Mutating a minibinder against a Cellulomonas DUF3048 protein

The target is a DUF3048 domain-containing protein from an unclassified Cellulomonas.

Target sequence: MVGGTPAGAVNITMSGYSQPSWTWDGGSGTWLRSEGGTPAVVRSGARLAATNVVVLRVTLVDTGTRDPAGNPVPETVLTGSGEALVATGGKTVKGTWTKGAKPEVLKLTGTDGQPVSLAPGNTWVEMVPTNGSVTAG

Starting binder: MIEPGDEIIMRVTTPMPDGTEVSLFFKRKGKLAVIIAKIKPGESPDPDAHPEAKAILVDDLDEVSKSKALEYLSIVLDKIQ

All structures are modelled, and each mutation's effect on binding is computed rather than measured.

1. What happens when binder Lys79, in the C-terminal loop, changes to Ile? Prediction: The mutant is far less likely to bind, by the model. Lysine hydrogen-bonds to the backbone of target Leu106, lies against Lys107, Leu108 and Leu118, and pairs its own backbone with Leu118. Isoleucine gives no reliable docking position, perhaps because it lacks lysine's reach and polar tip. The starting binder remains the template for further mutations.

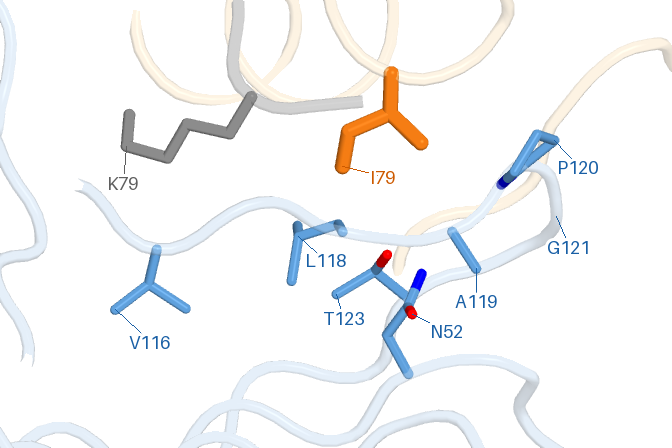
Lys79 to Ile near target Val116, Leu118 and Ala119, with the old side chain gray, the new one orange and target residues blue. Only one of the repeated predictions is pictured each time, with dashes for its possible hydrogen bonds; the text goes by what most predictions agree on, which may be fewer bonds.

2. How does Val22 to Tyr, in the binder's second strand, fare? Prediction: The mutation is computed to be unfavorable. Valine only grazes target Pro74, whereas tyrosine rests on target Val73, and binder Met10 and Ile75 gain contact with target Val125. These added contacts do not explain the decline. Val22 stays.

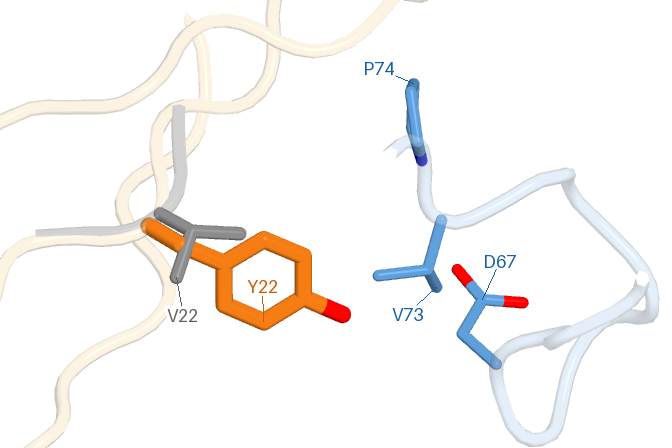
Val22 to Tyr beside target Asp67, Val73 and Pro74.

3. What about Phe25 to Val, further along that strand? Prediction: This mutant is expected to be a stronger binder, and it becomes the template. Neither side chain steadily touches the target, so the effect is probably indirect, perhaps through valine's preference for strands. Binder Met10 gains contact with target Val125, Glu71 with target Leu78, and Ser74 with the backbone of target Leu106. Binder Ile9 loses its backbone pairing with target Thr123, and binder Asp48 its salt bridge to target Arg43.

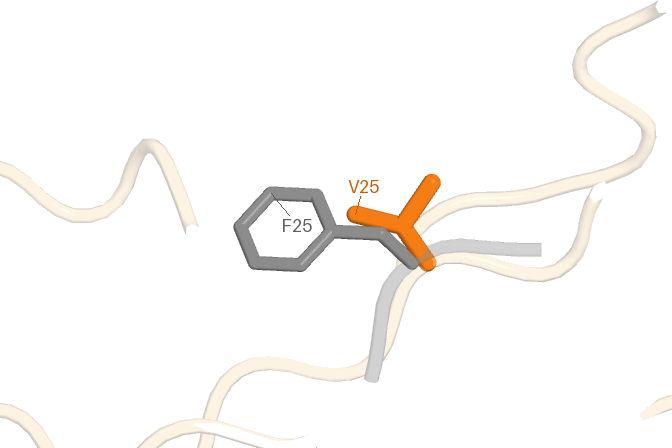
Phe25 to Val, with no target residue close enough to draw.

4. What does Val12 to Phe do in the binder's first strand? Prediction: It underperforms badly in silico and is dropped. Both side chains sit against target Val125 and Met127, but in the mutant binder Tyr72 loses Met127 and binder Glu71 loses target Leu78. The larger ring may crowd the space that the binder's strand and helix share on this hydrophobic patch.

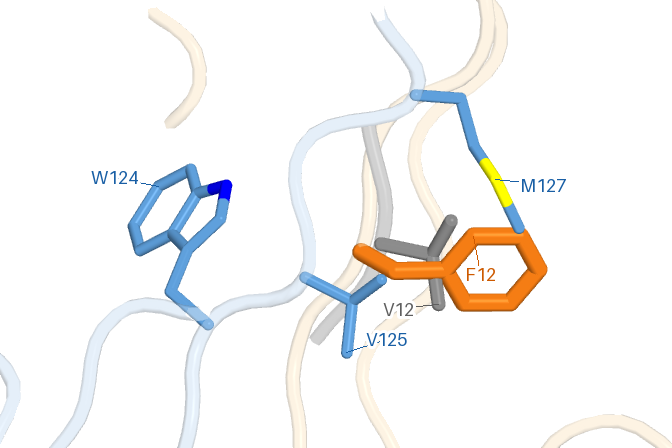
Val12 to Phe with target Trp124, Val125 and Met127.

5. What is the effect of binder Lys79 to Gln? Prediction: A weaker binder is expected, so lysine stays. Glutamine hydrogen-bonds to the backbone of target Ala119 instead of Leu106 and gives up lysine's contacts with target Leu108 and Leu118. Binder Val76 and Ile80 also lose Leu118. Polarity alone seems insufficient here, and lysine's length or charge may matter too.

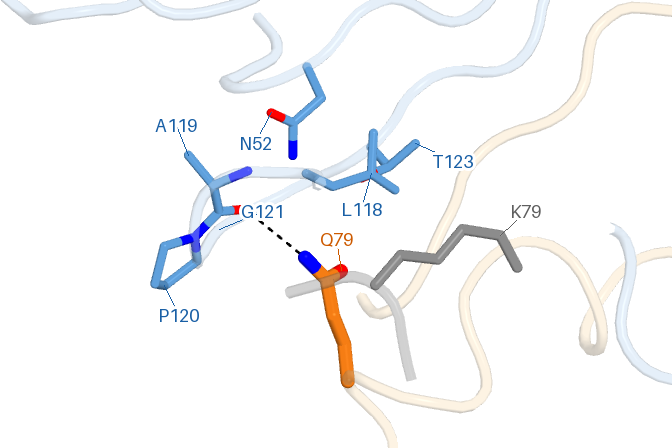
Lys79 to Gln near target Leu118, Ala119 and Pro120.

6. How does the binder's helix respond to Tyr72 to Gln? Prediction: Computed binding is essentially unchanged, and the template stands. Tyrosine hydrogen-bonds to target Thr76 and leans on Leu78 and Met127, all of which glutamine merely brushes. Binder Ile9 regains its backbone pairing with target Thr123, which may offset the loss. The ring appears dispensable in this template.

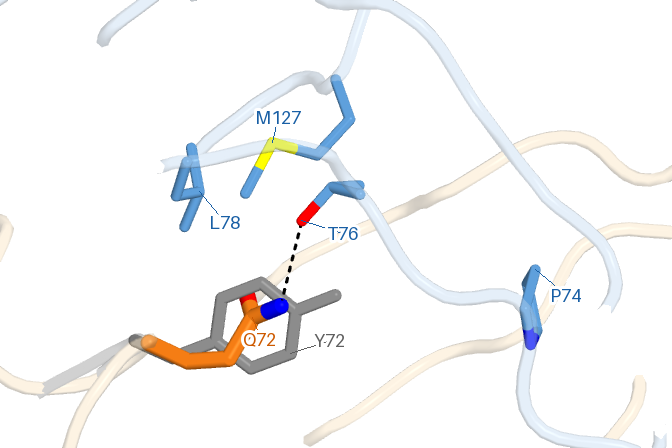
Tyr72 to Gln with target Thr76, Leu78 and Met127.

7. What follows from Thr13 to Val in the binder's first strand? Prediction: By the model, the mutant is less likely to bind, and it is set aside. Backbone pairing with target Val125 and Met127 survives, but the hydrogen bond to target Trp124 becomes a simple packing contact. Valine is nearly threonine's shape with a methyl replacing the hydroxyl, so that hydroxyl probably matters.

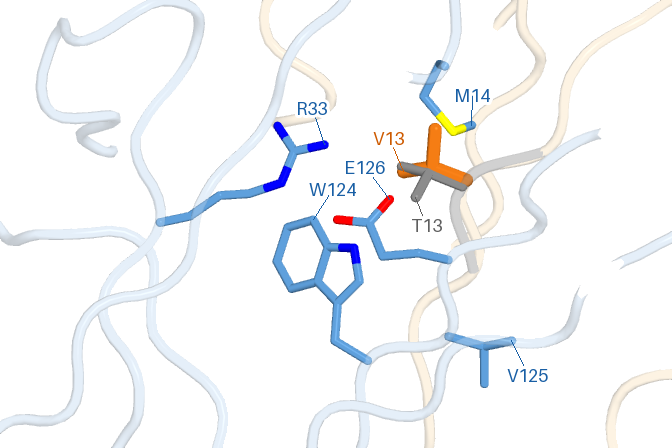
Thr13 to Val near target Trp124, Val125 and Glu126.

8. What does Lys68 to Asp do in the binder's helix? Prediction: The mutation is computed to be strongly unfavorable and is not kept. Lysine hydrogen-bonds to the backbone of target Thr76, while aspartate makes no lasting contact. Binder Glu71 also loses target Leu78, and binder Leu77 loses target Val105. Aspartate's poor fit to helices, or its negative charge near target Glu75, may be responsible.

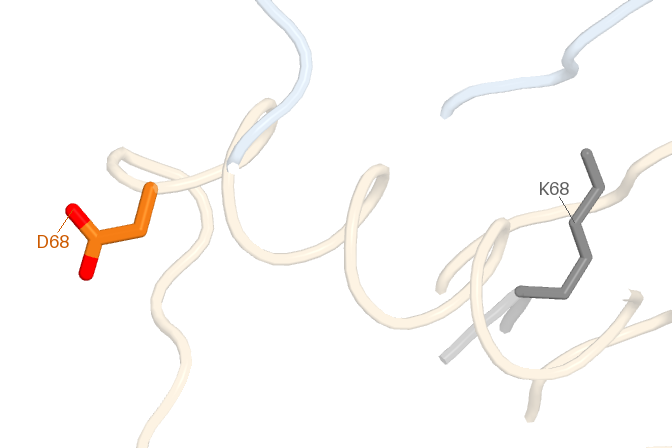
Lys68 to Asp, with no target residue within drawing range.

9. How does Pro15 to Ile, at the end of the binder's first strand, compare? Prediction: The mutant underperforms in silico, so proline is retained. Proline nestles against target Leu60, Thr76, Met127 and Pro129. Isoleucine keeps Leu60 and Pro129 but trades the others for target Met14 and Ser15. The compact ring probably fits this hollow better and steadies the strand's end.

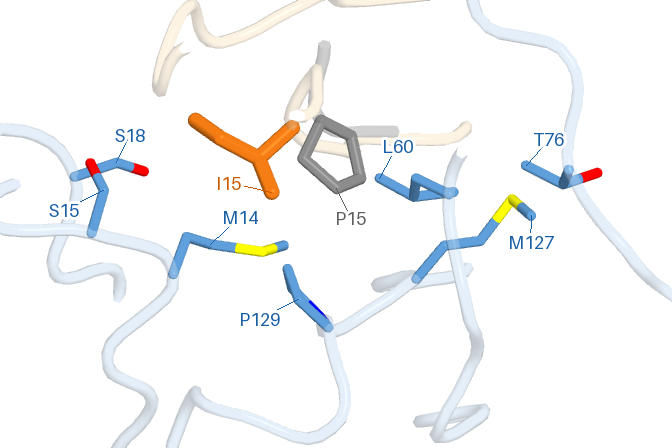
Pro15 to Ile among target Met14, Leu60, Met127 and Pro129.

10. What happens with binder Val12 to Pro? Prediction: The model finds binding far less likely and rules this mutant out. Valine rests on target Val125 and Met127, but with proline no dependable complex emerges. Proline lacks a backbone NH and restricts the chain, so it probably distorts the strand where binder Arg11 and Thr13 pair with the target.

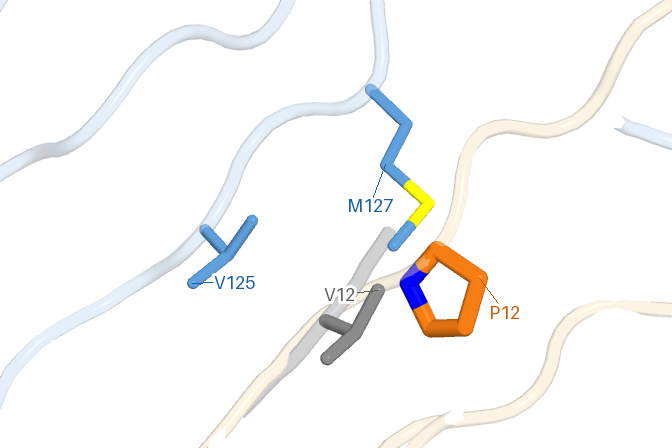
Val12 to Pro beside target Val125 and Met127.

11. What about Ile8 to Asn, early in the binder's first strand? Prediction: A much weaker binder is expected, and Ile8 stays. Either residue only skims target Asn122, so direct contacts do not explain the result. Farther off, binder Thr14 loses target Met127. Asparagine is polar and less suited to strands, and it may unsettle the binder's own fold.

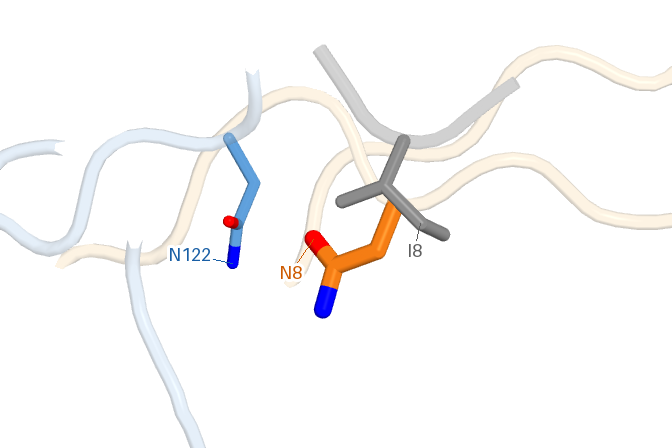
Ile8 to Asn next to target Asn122.

12. What comes of binder Tyr72 to Arg? Prediction: The mutant performs on a par with the template in silico and does not replace it. Like glutamine, arginine only lightly touches target Thr76, Leu78 and Met127, where tyrosine makes firm contact. Binder Ile9 again pairs with target Thr123, and salt bridges join binder Lys38 to target Asp67 and binder Lys68 to target Glu75, possibly compensating.

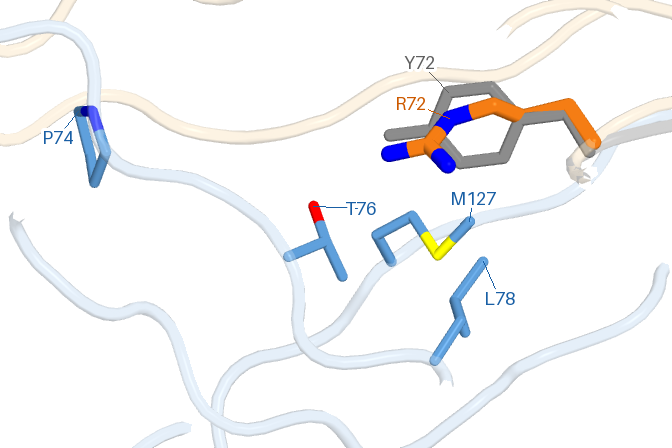
Tyr72 to Arg with target Thr76, Leu78 and Met127.

13. How does Asp46 to Trp, in a binder loop, turn out? Prediction: It is computed to be highly unfavorable and is discarded. Aspartate touches target Leu48, whereas tryptophan lies on target Val42 and the binder shifts position. Binder Glu71 loses target Leu78 and Lys99. The bulky ring may be accommodated only by pulling the helix out of place.

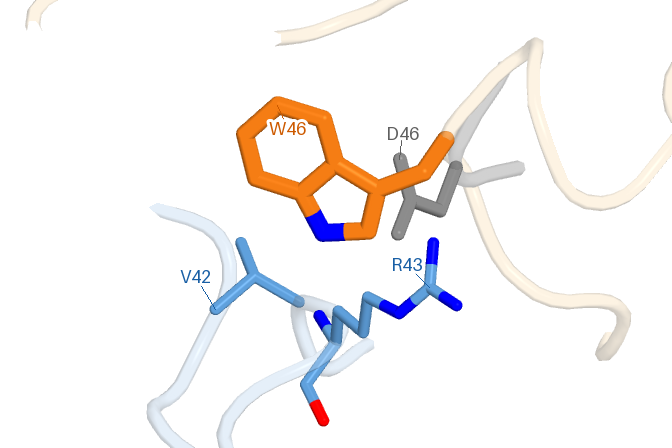
Asp46 to Trp near target Val42 and Arg43.

14. What does Lys68 to Ser do in the binder's helix? Prediction: This mutant is far more likely to bind, by the model, and it becomes the template. Serine makes no steady target contact, so the hydrogen bond to target Thr76 disappears. Binder Met1 and Ile2 now engage target Arg43, and binder Thr13 meets target Glu126, although binder Tyr72 loses target Leu78. Since aspartate also gives up the Thr76 bond, that loss cannot explain both outcomes. A small, uncharged residue may let the binder settle better.

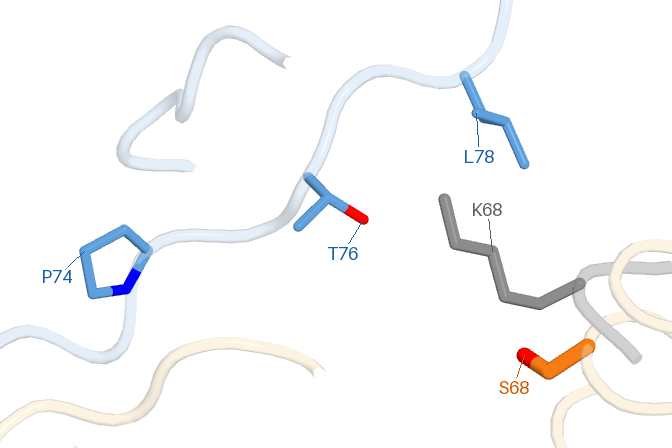
Lys68 to Ser near target Pro74, Thr76 and Leu78.

15. What is the result of binder Pro15 to Val? Prediction: The mutant is expected to be a far weaker binder, so Pro15 remains. Proline's contacts with target Leu60, Thr76 and Pro129 give way to contact with target Met14. The binder shifts, and its N-terminus leaves target Arg43. As with isoleucine, a branched hydrophobic side chain seems unable to reproduce the ring's fit.

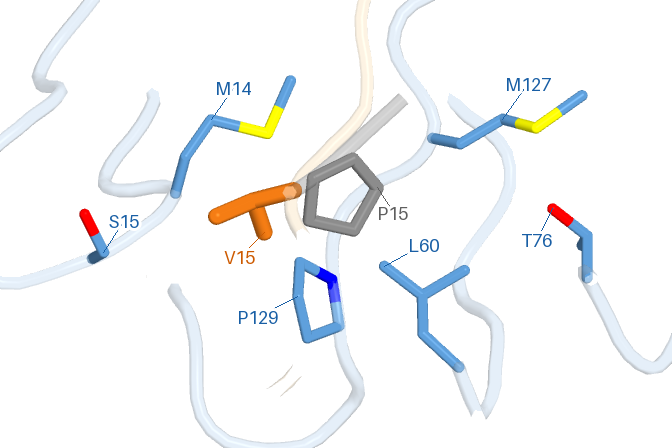
Pro15 to Val among target Met14, Leu60, Thr76 and Pro129.

16. How does binder Tyr72 to Met fare? Prediction: It greatly underperforms in silico and is not adopted. Tyrosine lies on target Met127, whereas methionine turns to target Pro74. The binder's N-terminus loses target Arg43, and binder Thr13 loses its packing against target Glu126. Glutamine and arginine are tolerated here, but with Lys68 present, so the cause could be methionine itself or a greater reliance on tyrosine alongside Ser68.

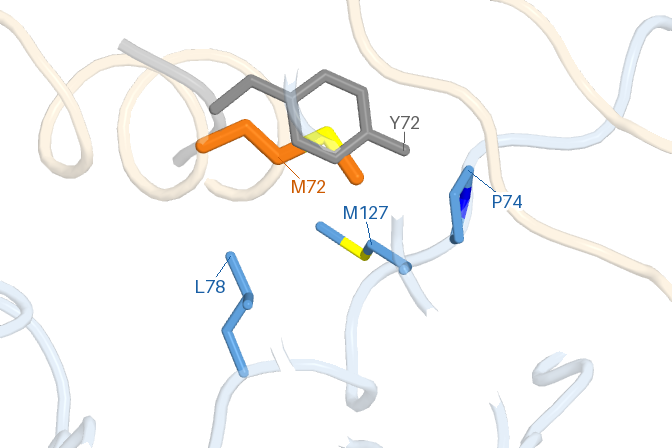
Tyr72 to Met with target Pro74, Leu78 and Met127.

The best design carries Phe25 to Val and Lys68 to Ser. It is predicted to be a much stronger binder than the starting design, with a confidently modelled interface.

Final binder: MIEPGDEIIMRVTTPMPDGTEVSLVFKRKGKLAVIIAKIKPGESPDPDAHPEAKAILVDDLDEVSKSSALEYLSIVLDKIQ

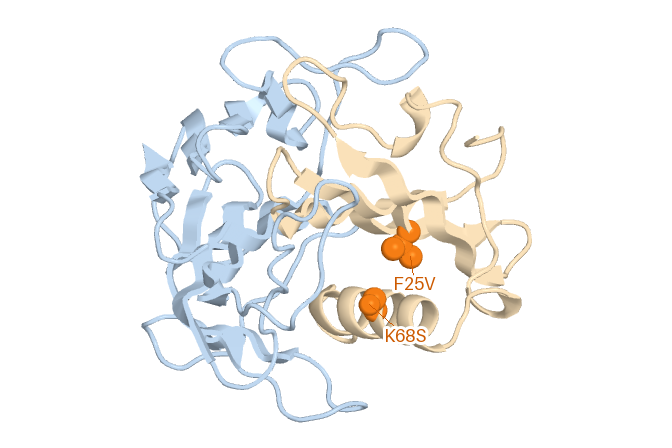
The final complex, with the target pale blue, the binder pale orange and the mutated side chains as orange spheres.

What does this target want from a binder? The predictions favor a strand whose backbone, at binder Ile9, Arg11 and Thr13, pairs with target Thr123, Val125 and Met127. Along it, they favor a modest hydrophobic side chain at 12, a hydroxyl at 13 for target Trp124, proline at 15 against target Leu60 and Pro129, and isoleucine over asparagine at 8.

In the modelled helix, binder Ile75 and Val76 cover a hydrophobic patch including target Leu56, Leu106 and Leu118, and binder Glu71 forms a salt bridge with target Lys99, though these positions are not varied. Beyond it, the predictions favor a long, positively charged lysine at binder position 79, reaching the backbone of target Leu106. Tyrosine is the safest choice at 72 alongside Ser68.

The predicted gains come from smaller residues that make no steady target contact, binder Val25 and Ser68. The model disfavors aromatic bulk at binder positions 12, 22 and 46, proline at 12, branched replacements at 15 and aspartate at 68.